# Reading a minibinder's interface with a grass lectin domain, one edit at a time

The target is a jacalin-type lectin domain-containing protein from the grasses (Poaceae): MSMKVTKFGPWGGAGGDYRDVQVAPYRLVRLTIRSGDTVDGISFTYIGIDGLVYHMGHWGSDGGVPHEIHLGLLDFVMEISGTTGMWVSGISNVLRSLKITTLKRTYGPYGNPKAGIPFSFSVDGSDRITGFFVRAGFITDAIGVYVRHC

The starting design is a 94-residue minibinder: SPNPETEFESEQEMEDYEKAFDIYFAILERALDAGALEDVLNSDEDGPHNIKIRDYMSESDLPDGFRILETDKTLKIVSAAEYEKQMAEQEAAQ

The predicted pose of the binder on its target:
Amino acid sequence: MSMKVTKFGPWGGAGGDYRDVQVAPYRLVRLTIRSGDTVDGISFTYIGIDGLVYHMGHWGSDGGVPHEIHLGLLDFVMEISGTTGMWVSGISNVLRSLKITTLKRTYGPYGNPKAGIPFSFSVDGSDRITGFFVRAGFITDAIGVYVRHC
Amino acid sequence: SPNPETEFESEQEMEDYEKAFDIYFAILERALDAGALEDVLNSDEDGPHNIKIRDYMSESDLPDGFRILETDKTLKIVSAAEYEKQMAEQEAAQ
């Protein structure tokens, strides 16, 4: 029998550089989203399937205002949603806003939720969103998620 | 990237693995609330981090059947069975 961690997404454009975790994430601990008119960048802390703590990021830039999401013992991310679209000076398709929904509460939206086209991804049952991968440069171009299946 | 998978020899082994994470998470939350990773959380460097979980619990506080497995750079919680397996493998490799 096995435990499985899979990837979904990404949502957004093809600009920026690919950034990913070193070890598949078992459990998300903390997430920081920096935002202004877009999602400027992210960082997060997770426990890998190897039982070690990883801190990833800062991916993107240090622009915007930081927003911290602290997951308690009984909390977990169930949904990621937001908008993707064009930004300044013809920068095509980037992450324009991001909202994180956990078992206990909703965080955001961060960025400009009135810009771009909406996306949404949620899990149910015993599945959990446990980590992220992105394309990012000066801002976050795209975001994807890791899902752990129990 | 491939979808990672962890295989277990039994349902009990999988349950013990999952319980070990729950124990570790509770300790980690105490450590993070106390500021254990503040410098690292503000760092630009990706990578694994060693948490001195012994500063935030003692081994006698662990539920029966669980141990702390310590390497040169890391600490983690494992089942007693996994602990014995790892110790035996280390002895065989000497």

The site lies mostly on the target's strands. A short binder strand pairs with the target's N-terminus, while the binder's first helix covers a largely hydrophobic patch around target Tyr26, Val29, Ile47 and Val53. A binder loop runs beside target His55 and reaches toward target Arg19 and Trp59.

All structures and binding effects here come from computation, not experiment. Each round makes an edit to the parent, the best design so far, and is judged against it.

## Round 1: S10L

Binder Ser10 sits just before the first helix and only grazes target Met1. How does a leucine here alter the way the binder recognises the target?

Predicted recognition worsens, so serine stays. Leu10 finds no lasting partner on the target. Serine often caps the start of a helix, so the cost may lie in the binder's own structure.

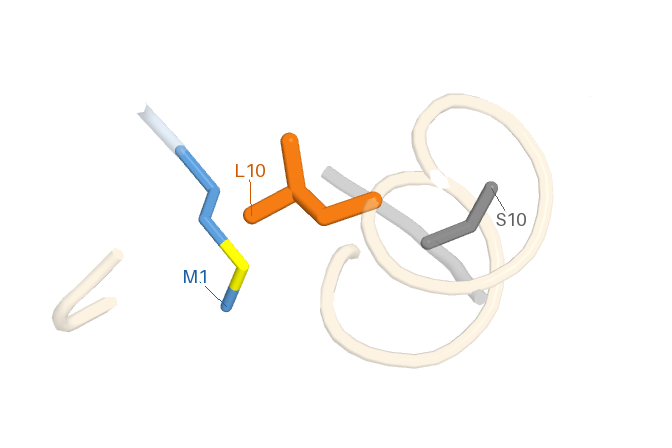
S10L is shown beside target Met1, with the old side chain in gray, the new one in orange and the target in blue. Dashes in these pictures mark polar contacts in a single prediction; the text counts only contacts that most of the models share.

## Round 2: S10Q

The same serine, at the fringe of target Met1, now becomes glutamine. What affinity change is expected?

A large decrease is predicted, and the edit is dropped. The variant cannot be placed reliably on the target. Since a polar and a nonpolar replacement both fare worse, serine's small size or capping ability probably matters more than polarity alone.

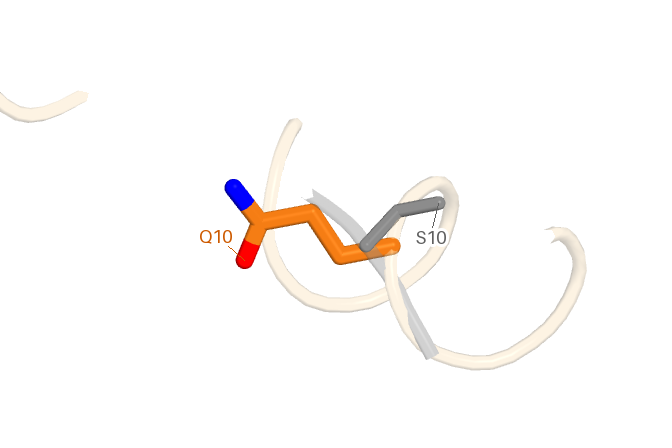
S10Q is shown with no target residue near enough to draw.

## Round 3: M14F

Binder Met14, in the first helix, rests against target Met1. How would you characterise binding with phenylalanine in its place?

Modelled binding is impaired, and methionine is kept. No dependable bound arrangement emerges. A rigid ring may fit poorly where a flexible chain can bend around the target's N-terminus.

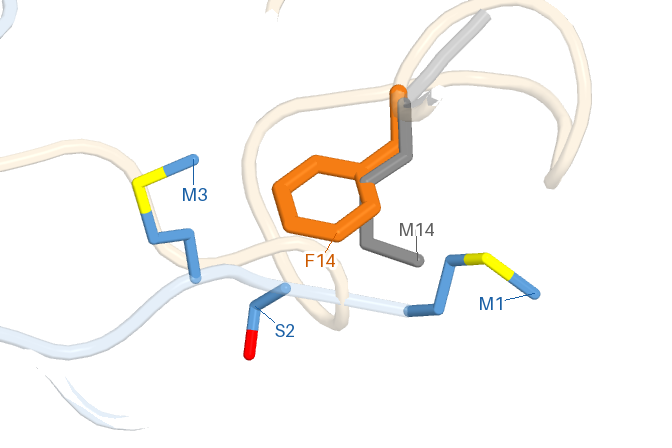
M14F is laid onto the parent's pose beside target Met1, Ser2 and Met3.

## Round 4: D46F

Binder loop residue Asp46 forms a salt bridge with target Arg19. It also lies against the target's Met56 and hydrogen-bonds to its Trp59 and Gly57 backbone. What does phenylalanine do to recognition?

Computed recognition worsens sharply, so aspartate remains. The variant's position on the target is uncertain. A phenyl ring can replace neither the charge pairing nor the side-chain hydrogen bonds, which likely explains the loss.

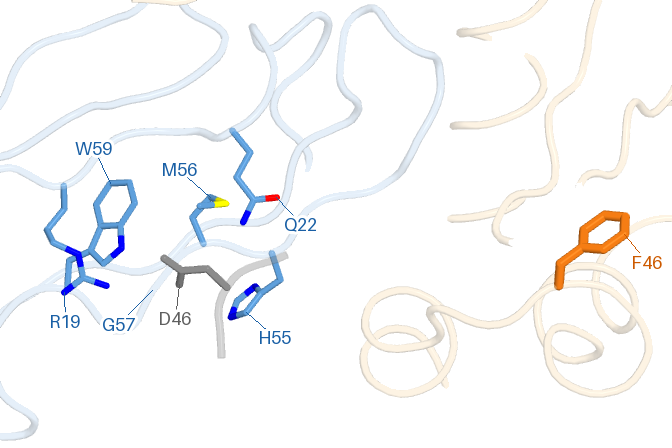
D46F is laid onto the parent's pose among target Arg19, Met56, Gly57 and Trp59.

## Round 5: Y24T

Binder Tyr24, in the first helix, leans on target Ile47 and Val53. What is the expected affinity change with the much smaller threonine?

An increase is predicted, and Y24T joins the parent. Thr24 touches only target Ile47. Elsewhere, binder Pro4 meets target Ile49, binder Val40 meets target His55, and binder Asp46 pairs its backbone with target Gly57. Binder Pro48 leaves target Tyr54, and binder His49 loses its backbone bond to target Val53. A compact side chain may let the binder settle differently while still covering target Ile47.

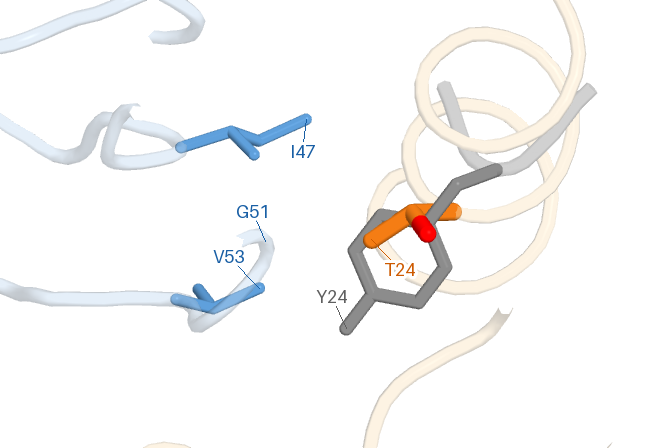
Y24T is shown with target Ile47, Gly51 and Val53.

## Round 6: E5Y

Glu5, on the binder's first strand, hydrogen-bonds to target Ser2 and lies along both it and target Lys4. How does binding fare with tyrosine?

Predicted binding is essentially unchanged, and the parent stands. Tyr5 touches the same residues without the hydrogen bond, suggesting that this bond adds little or that the ring makes up for it.

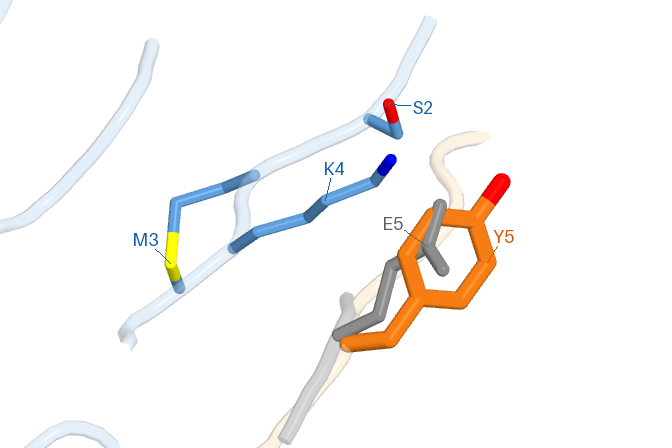
E5Y is shown alongside target Ser2, Met3 and Lys4.

## Round 7: F21I

From the first helix, binder Phe21 spreads over target Tyr26, Ile47, Ile49 and Gly51. How does isoleucine alter recognition?

Recognition is predicted to improve, and F21I is carried forward. Ile21 keeps only target Tyr26 and Ile47. Binder Pro2 gains target Ala24 and Tyr146, while binder Asn3 loses target Thr6. The smaller hydrophobic side chain probably seats the helix more comfortably, even though it touches less of the target.

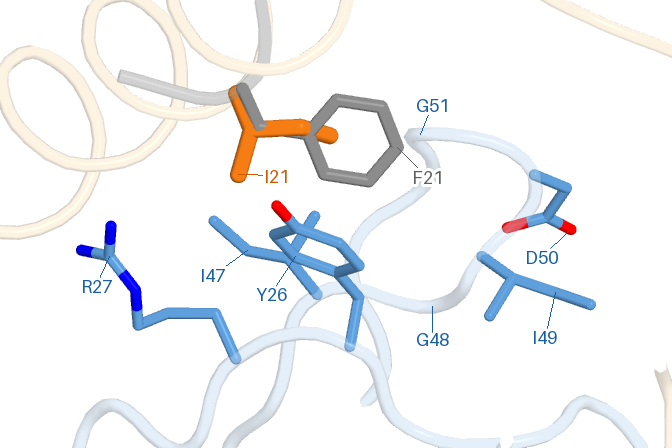
F21I is shown against target Tyr26, Ile47, Ile49 and Gly51.

## Round 8: E18L

Binder Glu18, also in the first helix, just brushes target Tyr26 and Cys150. Which way should affinity move with leucine?

The computed affinity decreases, so glutamate stays. Leu18 does settle against target Tyr26, but binder Pro2 loses target Tyr146. That trade does not clearly explain the result, and a charged side chain may simply suit the rim of the interface better.

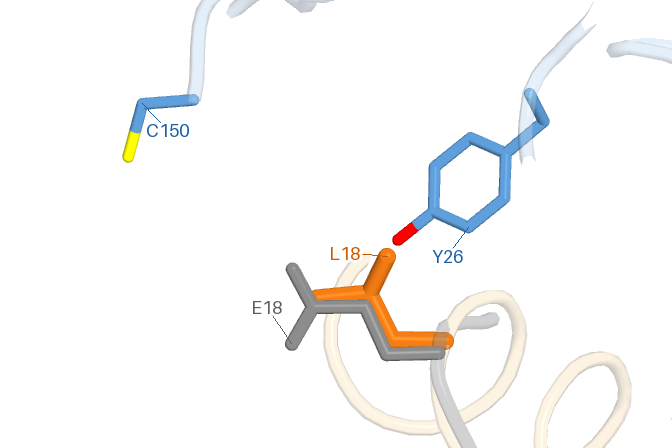
E18L is shown near target Tyr26 and Cys150.

## Round 9: H49I

Binder loop residue His49 rests on target His55, and their backbones share a hydrogen bond. What is the binding outcome with isoleucine?

Modelled binding improves, and H49I enters the parent. Binder Ile49 contacts target Val53 and His55, with its backbone now bonded to target Val53, whereas binder Ile51 loses such a bond. Among other shifts, binder Tyr17 gains packing against target Ile49, and binder Asp46 replaces binder Pro48 against target Met56. Isoleucine favors an extended backbone and offers a nonpolar surface, both plausibly useful beside this target strand.

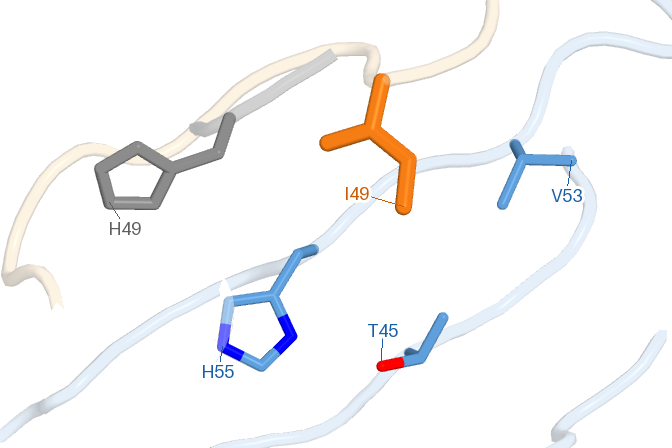
H49I is shown with target Thr45, Val53 and His55, with the old binder laid onto the new pose.

## Round 10: P4K

Binder Pro4, just ahead of the first strand, sits against target Ala24 and Ile49. Does lysine change how the binder recognises the target?

Predicted recognition is about the same, and proline is retained. Lys4 keeps both contacts and adds a backbone hydrogen bond with target Val5, while binder Pro2 loses target Ala24. The gain and loss may cancel.

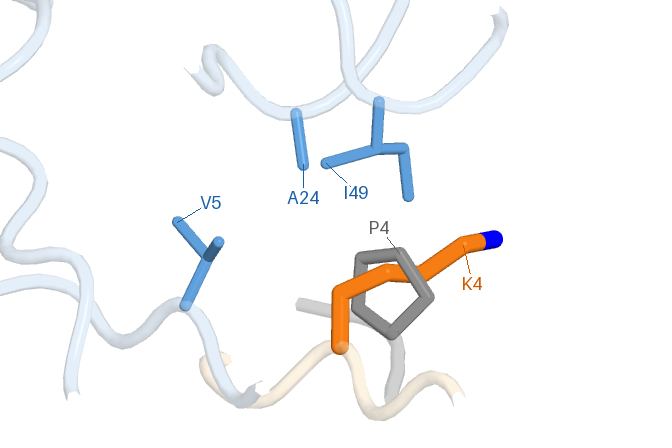
P4K is shown with target Val5, Ala24 and Ile49.

## Round 11: P48I

In the current parent, binder loop residue Pro48 touches target Tyr54. What affinity change is expected from isoleucine?

None to speak of is predicted, so the edit is set aside. Ile48 reaches target Leu52 as well as Tyr54, and binder Pro4 gains target Val5, but binder Pro2 leaves target Ala24 and Tyr146. Contact appears to be redistributed without net benefit.

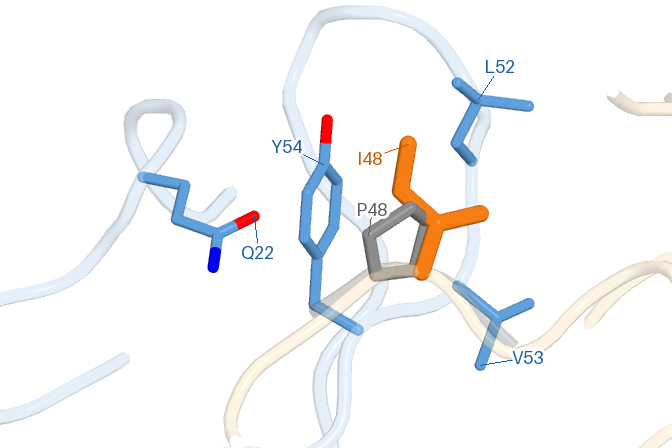
P48I is shown with target Gln22, Leu52, Val53 and Tyr54.

## Round 12: L75V

Leu75, on the binder's third strand, scarcely reaches target Leu52. How would you describe binding with valine?

Computed binding is effectively unchanged, and leucine stays. Val75 is just as marginal to target Leu52, so there is probably little interface here to gain or lose.

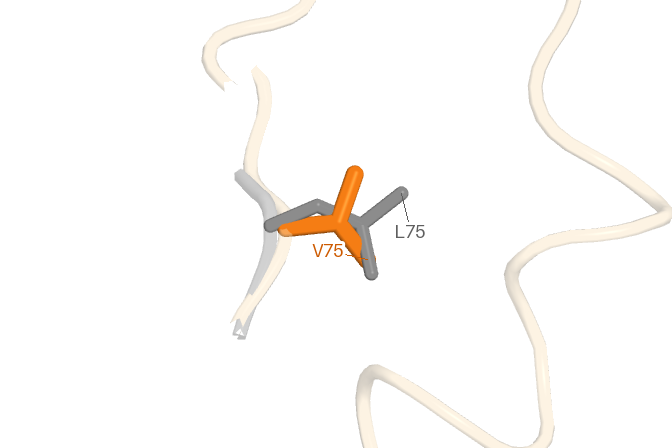
L75V is shown with no target residue within drawing distance.

## Round 13: P4F

Binder Pro4, lying on target Ala24 and Ile49, now becomes phenylalanine. How does an aromatic ring affect recognition?

Modelled recognition holds level, and the parent is kept. Phe4 retains target Ile49, exchanges target Ala24 for Met3 and bonds through its backbone to target Val5. With proline, lysine and phenylalanine all comparable, the position seems tolerant.

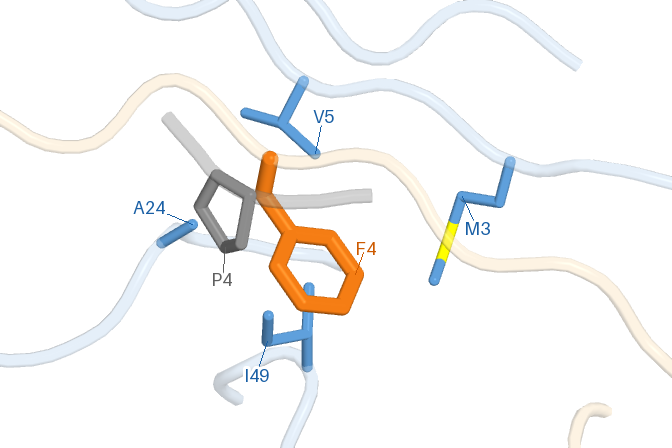
P4F is shown among target Met3, Val5, Ala24 and Ile49.

## Round 14: L75Q

Binder Leu75, with its glancing approach to target Leu52, is replaced by polar glutamine. What happens to the expected affinity?

It hardly moves in the prediction, and the edit is not adopted. Gln75 remains peripheral. The binder's Leu41, Ile49 and Ile51 gain contacts along target Val53 to His55, while its Pro2 and Val40 lose some. Polarity at position 75 appears to matter little.

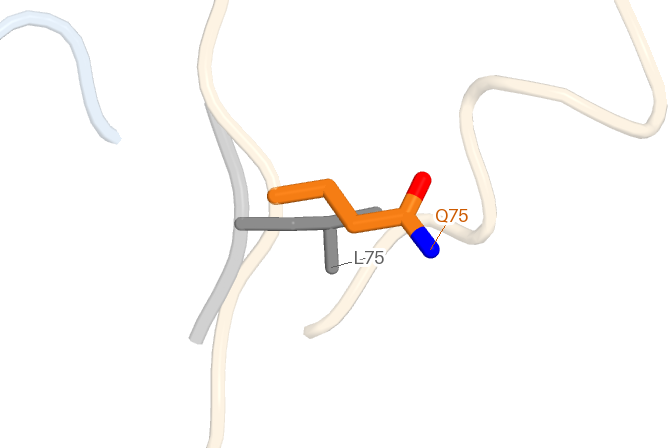
L75Q is shown without target residues, as none lies close enough.

## Round 15: K76T

Binder Lys76, on the third strand, hydrogen-bonds to the backbone of target Asp50 and lies across target Leu52. How does binding turn out with threonine?

Predicted binding is much the same, so lysine remains. Thr76 keeps target Leu52 but loses the hydrogen bond. That bond may be worth little because it ties down a flexible side chain and competes with water.

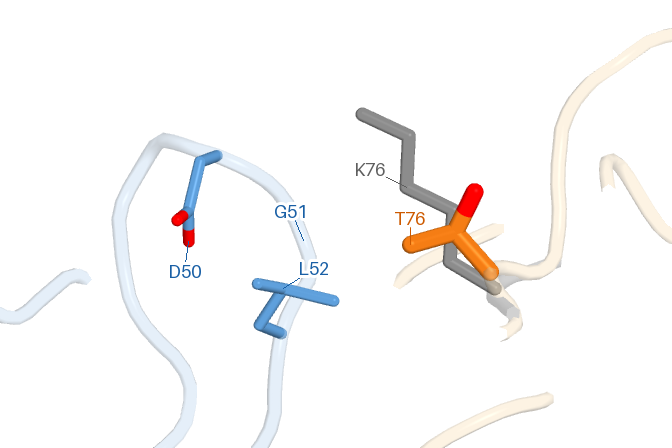
K76T is shown beside target Asp50, Gly51 and Leu52.

## Round 16: N3E

Asn3, in the binder's N-terminal loop, skims target Val5 and Thr6. How does glutamate alter recognition?

Computed recognition is unchanged overall, and asparagine stays. Glu3 rests on target Thr6 and hydrogen-bonds to the backbone of target Lys7. Binder Phe8 gains packing with target Met1, but binder Pro2 and Thr6 lose theirs with target Tyr146 and Met3, respectively. These changes may offset each other.

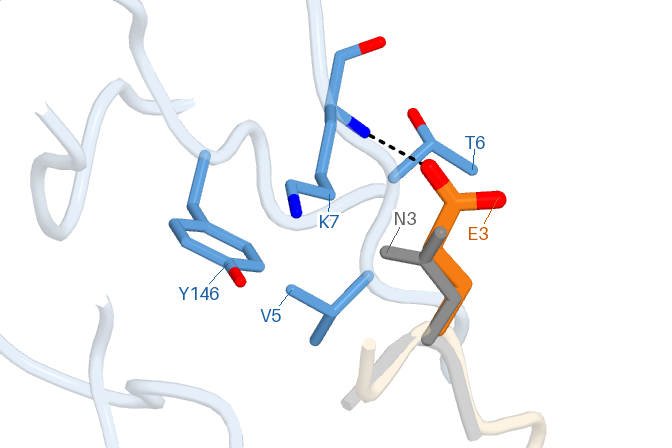
N3E is shown with target Val5, Thr6, Lys7 and Tyr146.

## Round 17: T24A

Binder Thr24 presses against target Ile47 from the first helix. What is the expected affinity change on trimming it to alanine?

A large decrease is predicted, and threonine is kept. Ala24 hardly reaches target Ile47, and binder Pro2 loses target Tyr146. Taken with Y24T, this suggests a preferred size: tyrosine may be too bulky, and alanine too short to fill the space.

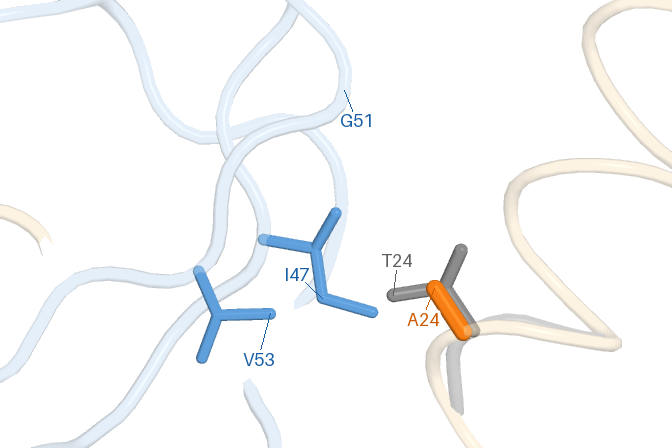
T24A is shown with target Ile47, Gly51 and Val53.

## Round 18: G47N

Binder loop residue Gly47 shares a backbone hydrogen bond with target His55. How would you characterise binding with asparagine?

Modelled binding is severely impaired, so glycine remains. The binder sits differently on the target, and Asn47 makes no persistent contact. The loop probably needs glycine's small size or backbone freedom to lie against the target strand.

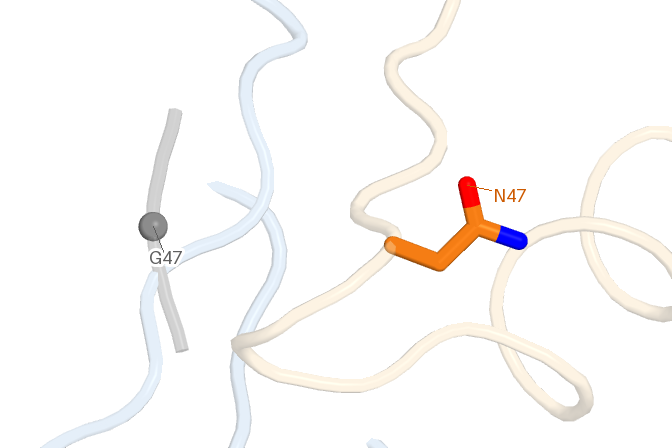
G47N is shown with the old binder laid onto the new pose and no target residue near enough to draw.

## The resulting design: Y24T+F21I+H49I

The best design overall, predicted to bind far better than the start, carries Y24T+F21I+H49I: SPNPETEFESEQEMEDYEKAIDITFAILERALDAGALEDVLNSDEDGPINIKIRDYMSESDLPDGFRILETDKTLKIVSAAEYEKQMAEQEAAQ

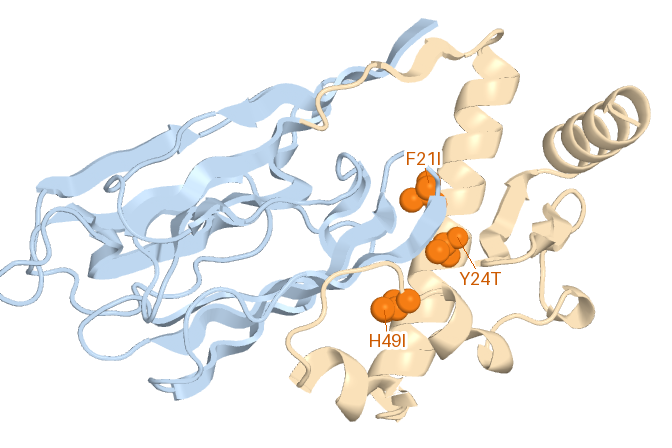
The whole complex is shown with the target in pale blue, the binder in pale orange and the Y24T+F21I+H49I side chains as orange spheres.

## What this target wants from a binder

The predictions favor a helix closely fitted to the patch around target Ile47. Compact, branched side chains do best among those tried, with isoleucine at binder position 21 and threonine at 24. Aromatic rings do less well at both, and alanine at 24 does far worse. Binder Tyr17, Phe25 and Leu28 cover the surrounding surface, although no round tests them.

In the binder's loop, the predictions favor Asp46 facing target Arg19 and Trp59, Gly47 pairing with the backbone of target His55, and nonpolar Ile49 beside target Val53. They argue against replacing that aspartate with a hydrophobic ring or giving that glycine a side chain.

Elsewhere on the binder, they favor keeping small Ser10, flexible Met14 and charged Glu18. Binder positions 3, 4, 5, 48, 75 and 76 accept the edits tried without clear benefit. Extra contacts at these positions bring little predicted gain, so the priority is side-chain fit on the central patch and along the loop.